# Fitting a minibinder to glutamyl-tRNA amidotransferase

The binder covers a mostly helical patch on a bacterial glutamyl-tRNA amidotransferase, where leucine, proline and methionine lie among lysines and arginines. It is an 81-residue minibinder that faces this patch with its third and fourth helices.

Target sequence, possibly one domain of the protein: MMLHDTIKKELPEAMKARDTERLRAVRNLLAALTNEAVAKGKKPQEILTDEEVIIVVKRLSKQRKDSIAQFQDAGRTDLVVGEETELSYLQKYLPEEMNEEGVRAIIQAKKTELGISDTSGTGALMAGVMKELKGKADGGMIKKIVDEILG

Starting binder: MSEEELDELENLRIKIQQGKISIEEYNKEYRSFVRRVKPDLDDEDAELLEDASEIMESQKSHKEVSDLADDLFEIAYERIQ

Folding the sequences together gives this model.
């Protein structure tokens, strides 16, 4: 079953569970998928491919992370909880990501393999690990760890 | 449910979205609708309509009830396809 169809089935499931936060998250995601279809010149009811859905989910996830950072900076922890809840529902549709320890281990191993020892090698190290880590870890996290290791 | 019943649900959705009825009036009309259609539905569909009623009755915000009415119509529309 396509991911888009799976998301559509979440709506009645959330309603049966009386889960208003899940309902809101699924509703917002479905609206974003409709907007994406229209933006591509498709009919609003058209089912997107799994790749297209993942792109939308990643974009929404980034928006939630940005909002979390803004609310934290403003001291609005009450609003952070709502954003974190929505983010957790979005993350269910994303490929499992590698944790920081795993990413660090791969970066360390590649650093040793390539003989890179200082910040002049940041670009080469990034290029060397991206084939293995693309799709498995956040690019920002990879960059952070590379900088920490070389710095 | 029949196409006529789906149309009735859509009309009720439009009224709450346009602010033409209060939350109280919406819940009364929706509950009446559920009582009328429930005997002809399977257990799963009947339970869904009851679950939706419980969520809607717990809401104080016009927007929240309107959003739930949209969700319910979408679910009902998909089931008829």

Every structure and binding outcome here comes from prediction rather than measurement. Each variant changes binder residues in the running best, which is initially the starting design.

## Variant 1

Binder Glu54, on helix 3, rests against target Arg18. What does E54K do?

Result: Computed binding drops sharply, and no reliable bound arrangement emerges. A lysine here probably repels the target arginine.

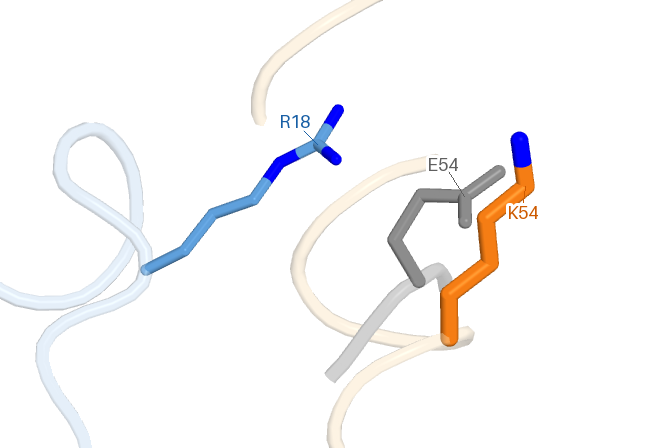
E54K beside target Arg18, overlaid on the earlier pose, with the old side chain gray, the new one orange and the target blue. Throughout, dashed lines are the polar contacts of just the one model drawn; the description keeps to bonds found in a majority of the models.

## Variant 2

Binder Leu48 contacts target Pro12, Met15 and Lys16, while Asp51 touches target Lys16 and forms a salt bridge with Arg18. Binder Leu72 and Glu74 meet target Met15 and Leu11, respectively. How does L48F+D51S+L72K+E74V fare?

Result: It ranks far worse and cannot be placed with confidence. A charge beside target Met15 may be costly, but no change is tested alone.

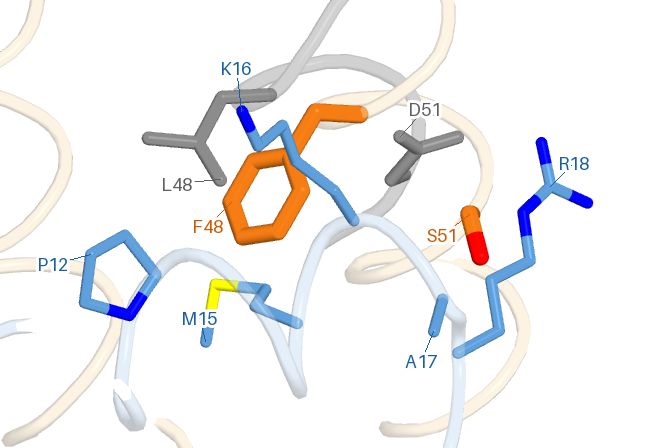
L48F+D51S overlaid on the earlier pose, near target Pro12, Met15, Lys16 and Arg18.

## Variant 3

Binder Glu44, on helix 3, pairs with target Lys16 but also lies near the like-charged Glu13. What follows from E44D?

Result: The ranking holds about level, and the starting design stays. The shorter side chain has no lasting target contact, and binder Arg79 now approaches target Lys16. The lost salt bridge seems to bring little net benefit.

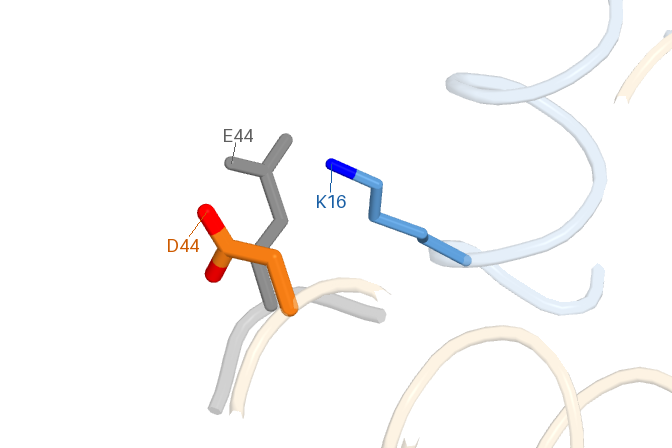
E44D with target Lys16.

## Variant 4

Binder Glu44 and Asp51 pair with target Lys16 and Arg18. On helix 4, Leu68 grazes target Met15, Leu23 and Arg27, and Asp71 touches target Leu11 and pairs with Arg27. What is the effect of E44K+D51N+L68R+D71G?

Result: The predicted effect is strongly negative, with no dependable complex. Removing three acids and adding two bases plausibly clashes with this positively charged surface.

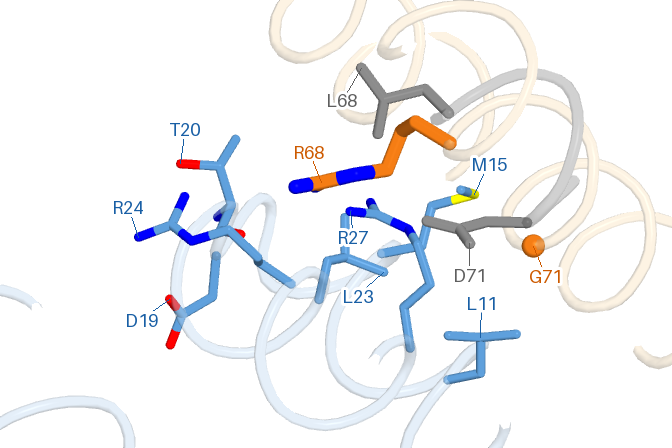
L68R+D71G overlaid on the earlier pose, near target Leu11, Met15, Leu23 and Arg27.

## Variant 5

Binder Asp51, on helix 3, lies against target Lys16 and Arg18, forming a salt bridge with the latter. What happens with D51A?

Result: Computed binding goes up, and D51A enters the running best. Alanine still touches both target residues. Binder Glu47 now meets target Lys16, and binder Glu54 trades its packing against target Arg18 for a salt bridge. A small, helix-favoring residue may fit better here while a neighbor takes over the charge pairing.

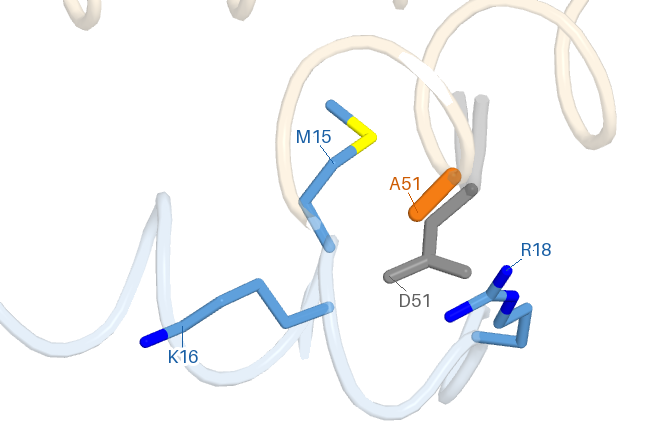
D51A among target Met15, Lys16 and Arg18.

## Variant 6

On binder helix 4, Glu64 pairs with target Arg24, and Leu68 skims target Met15, Leu23 and Arg27. Binder Glu74 and Ile75 share target Leu11, with Ile75 also covering Pro12 and Met15. Where does E64L+L68V+E74T+I75F rank?

Result: It ranks far worse. Leu64 reaches target Thr20, but Thr74 and Phe75 keep no stable contact, and binder Leu72 leaves target Met15. Lost hydrophobic packing probably outweighs the contacts gained.

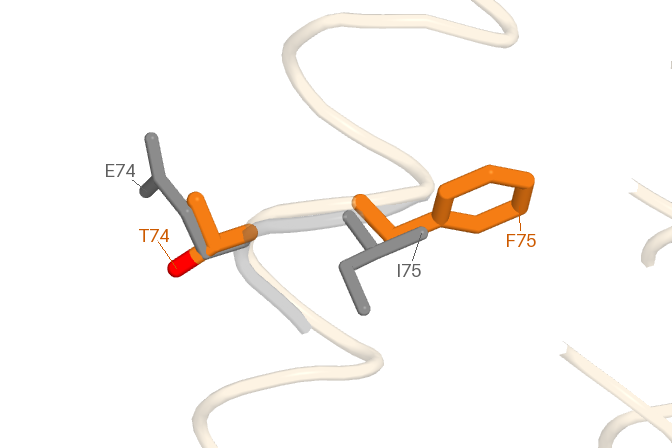
E74T+I75F with the old binder overlaid on the new pose and no target residue near enough to draw.

## Variant 7

Binder Ala52 and Ile55 touch target Met15, and Ile55 also meets Arg18. Binder Glu64 and Asp71 pair with target Arg24 and Arg27. What does A52I+I55W+E64W+D71F do?

Result: Computed binding falls steeply, leaving the binder's placement uncertain. The larger side chains may crowd the interface, and two acidic partners are gone as well.

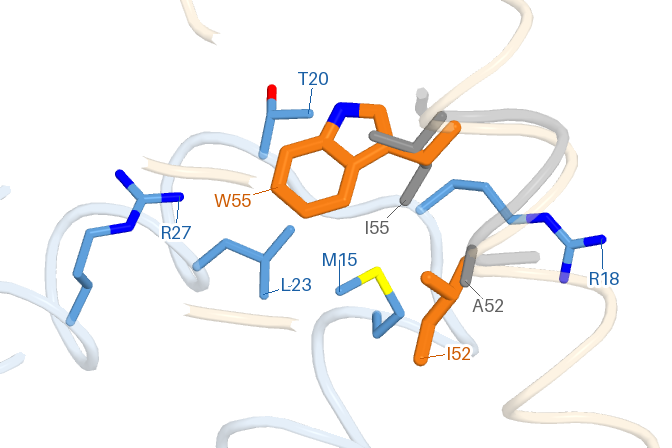
A52I+I55W overlaid on the earlier pose, near target Met15, Arg18, Thr20 and Leu23.

## Variant 8

Binder Asp43 and Tyr77 have no regular target partner, Leu68 brushes target Met15, Leu23 and Arg27, and Glu78 pairs with target Lys8. How does D43E+L68V+Y77K+E78S compare?

Result: It ranks about the same and is not kept. Val68 retains the light contacts, Ser78 loses the salt bridge, and nearby packing shifts. The link to target Lys8 appears dispensable in this setting.

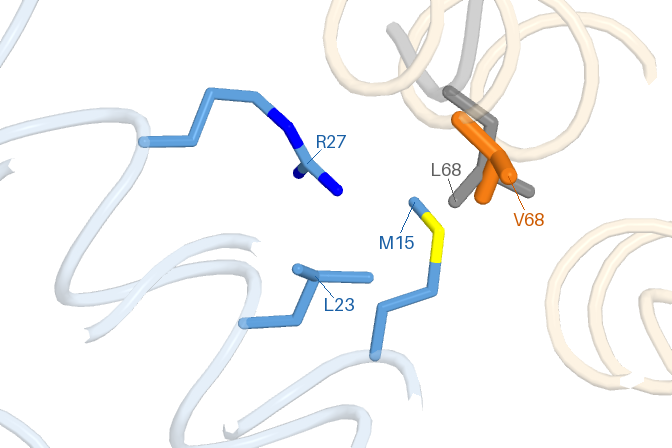
L68V near target Met15, Leu23 and Arg27.

## Variant 9

Binder Asp71, on helix 4, sits against target Leu11 and Arg27 and forms a salt bridge with the arginine. What comes of D71S?

Result: The predicted effect is negative. Serine makes only glancing contact with target Leu11, Met15 and Arg27. This single change suggests that the aspartate's charge, its packing or both matter.

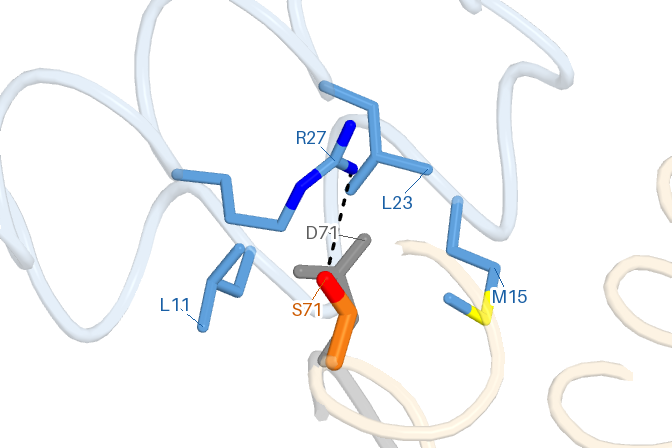
D71S with target Leu11, Met15, Leu23 and Arg27.

## Variant 10

Binder Glu54 and Glu78 pair with target Arg18 and Lys8, while binder Ile55 and Ile75 both contact target Met15. How does E54D+I55M+I75F+E78Q fare?

Result: Computed binding is much lower, and no trustworthy pose appears. Replacing both isoleucines may spoil the fit around the target methionine. I75F also occurs in variant 6, but neither case isolates it.

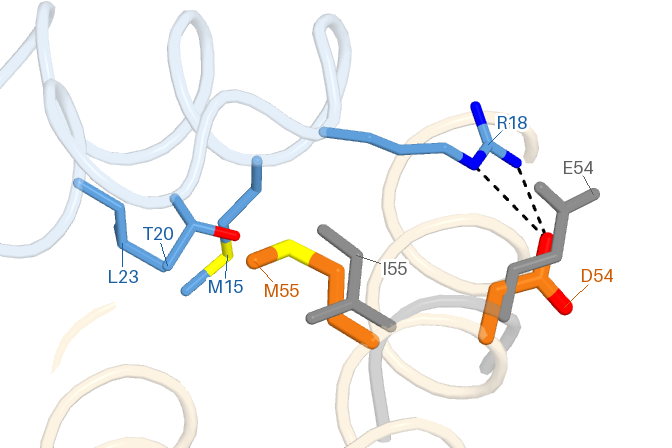
E54D+I55M near target Met15, Arg18, Thr20 and Leu23.

## Variant 11

Along binder helix 4, Asp67 pairs with target Arg27 and Glu78 with target Lys8. Between them, Glu74 touches target Leu11, and Ile75 covers target Leu11, Pro12 and Met15. What follows from D67E+E74I+I75V+E78D?

Result: The variant ranks far worse. The first three positions keep their partners, Asp78 only skims target Lys8, and target Met15 loses binder Ala52 while gaining Asp71. These modest shifts do not explain so large a drop.

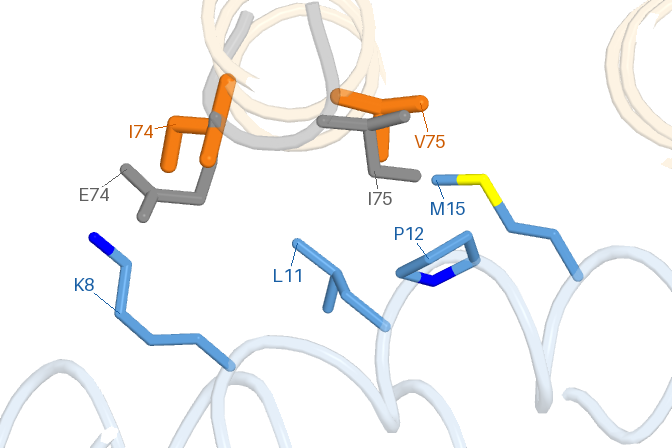
E74I+I75V with target Lys8, Leu11, Pro12 and Met15.

## Variant 12

Binder Ala51 touches target Lys16 and Arg18, and Ile75 covers target Leu11, Pro12 and Met15. Binder Ile16 and Tyr77 lack consistent target contacts. What does I16L+A51E+I75R+Y77L do?

Result: The predicted effect is strongly negative, with no convincing bound arrangement. A charged arginine facing the nonpolar patch is one likely cause, though the other changes may contribute.

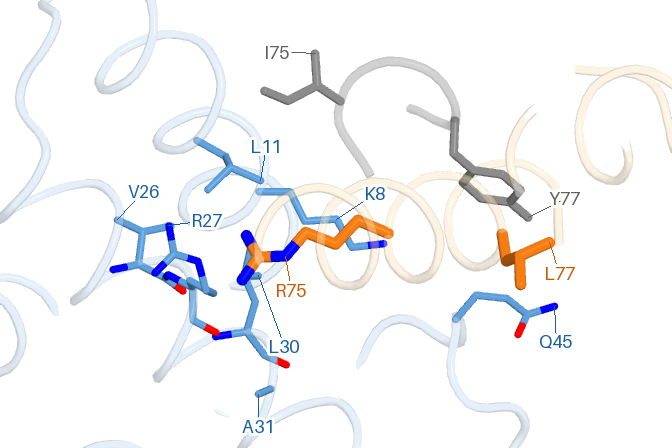
I75R+Y77L overlaid on the earlier pose, with target residues including Lys8, Leu11 and Arg27.

## Variant 13

Binder Lys20 lies in a loop with no persistent target contact. What is the effect of K20L?

Result: Computed binding is essentially unchanged, and the running best stands. Leucine also stays clear of the target, which probably explains the tie.

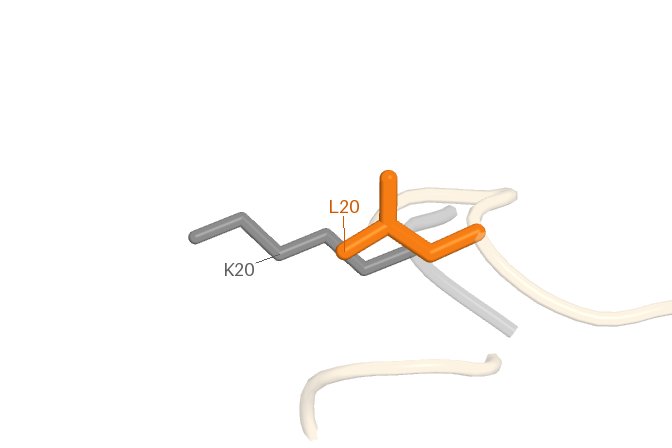
K20L, with no target residue close enough to show.

## Variant 14

Binder Lys28, on helix 2, has no regular partner on the target. Where does K28R rank?

Result: It ranks about level and is not carried forward. Arginine keeps the charge and finds no partner either, so the interface presumably feels little difference.

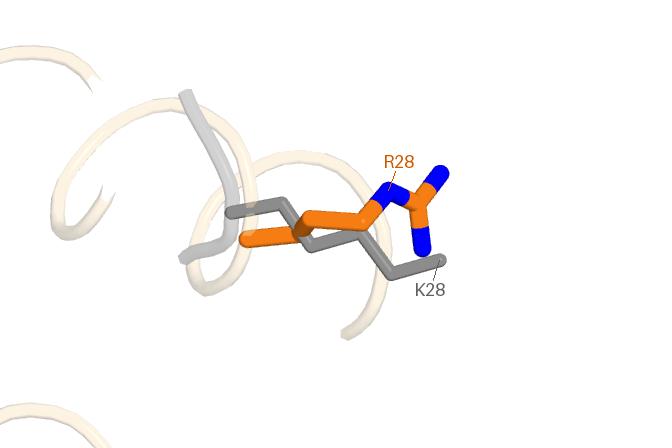
K28R, with no target residue in drawing range.

## Variant 15

Binder Glu44 and Glu54 pair with target Lys16 and Arg18. Binder Leu48 contacts target Pro12, Met15 and Lys16, and Glu74 meets target Leu11. What happens with E44D+L48I+E54D+E74M?

Result: The predicted effect is positive, and all four changes join D51A in the running best. Both aspartates keep the salt bridges. Ile48 holds target Pro12 and Lys16, while target Met15 passes to binder Ala51. Met74 lies against target Leu11 and may suit that nonpolar partner better than glutamate, but the gain cannot be assigned to one change.

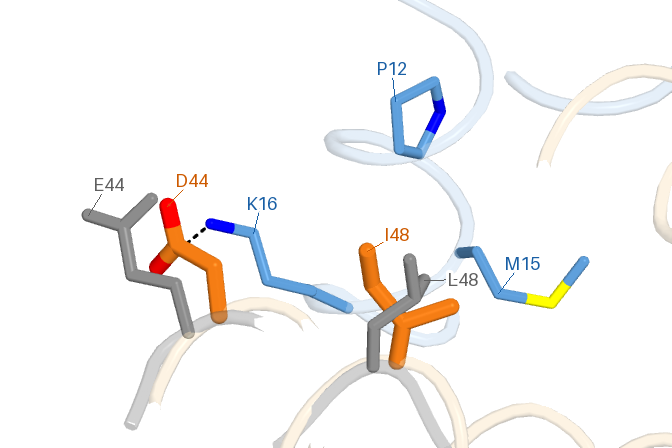
E44D+L48I beside target Pro12, Met15 and Lys16.

## Variant 16

Binder Asp45 sits on helix 3 without a lasting target contact. How does D45M compare?

Result: Computed binding stays about the same, so the change is not kept. Met45 does not engage the target, and binder Leu72 loses contact with target Met15 at no apparent cost.

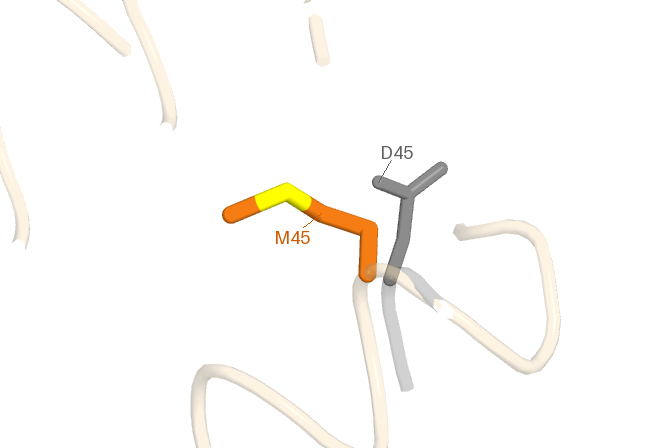
D45M, with no target residue near enough to appear.

## Variant 17

Binder Ile48 touches target Pro12 and Lys16, and Ile55 touches target Met15 and Arg18. Binder Met74 and Ile75 share target Leu11, with Ile75 also reaching Pro12 and Met15. What does I48Y+I55Y+M74F+I75Y do?

Result: It ranks far worse, and its position on the target is unresolved. Four aromatic rings are probably too bulky for a surface fitted by smaller side chains.

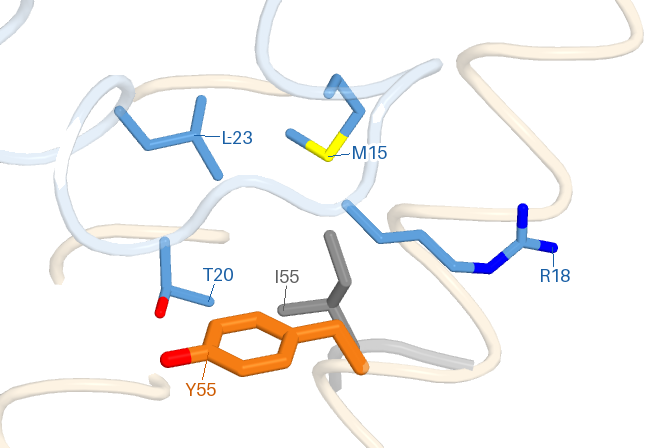
I55Y overlaid on the earlier pose, near target Met15, Arg18, Thr20 and Leu23.

## Variant 18

Binder Glu47 rests against target Lys16, and Glu50 grazes target Arg18. Binder Asp67 and Glu78 pair with target Arg27 and Lys8. What comes of E47S+E50I+D67S+E78A?

Result: Computed binding goes down sharply, with no reliable complex. Losing four acids together probably weakens the attraction to the target's basic rim.

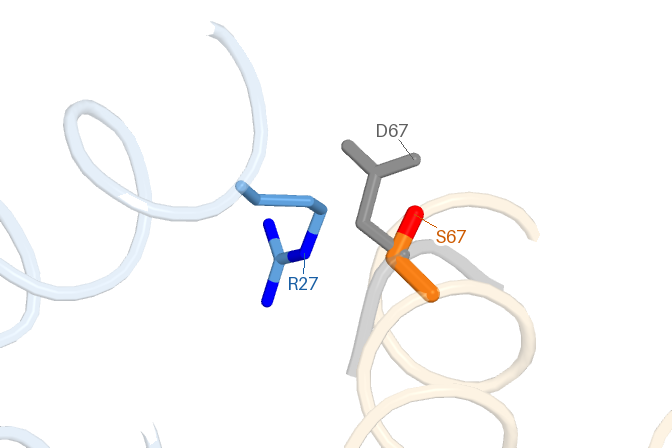
D67S beside target Arg27.

## The overall best and what the target wants

Variant 15 is the overall best. It carries E44D+L48I+D51A+E54D+E74M, ranks far better than the start and has a confidently predicted interface.

Final binder: MSEEELDELENLRIKIQQGKISIEEYNKEYRSFVRRVKPDLDDDDAEILEAASDIMESQKSHKEVSDLADDLFMIAYERIQ

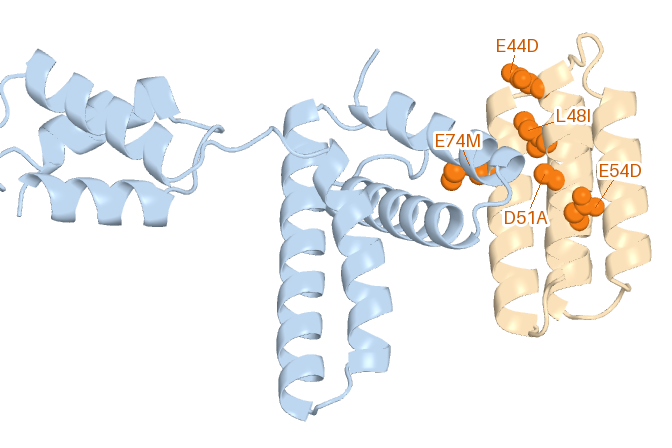
The final complex, with the target pale blue, the binder pale orange and side chains that differ from the start as orange spheres.

The predictions favor a compact, nonaromatic, hydrophobic center over target Leu11, Pro12 and Met15. Binder helix 3 supplies Ile48, Ala51, Ala52 and Ile55, and helix 4 supplies Leu72, Met74 and Ile75. Alanine at position 51 is the only change shown to raise computed binding by itself.

Around that center, the predictions favor acids facing the target's bases: binder Asp44 and Glu47 at target Lys16, Asp54 at target Arg18, and Asp67 and Asp71 at target Arg27. Single changes support an acid at binder position 71 and argue against lysine at 54. The salt bridges from binder positions 44 and 78 appear more expendable, and single changes away from the interface make little difference.

The predictions disfavor positive charges on the binding face, the removal of several rim acids at once, and aromatic bulk in the center. Most of that evidence comes from combined changes, so it says more about these patterns than about any one substitution.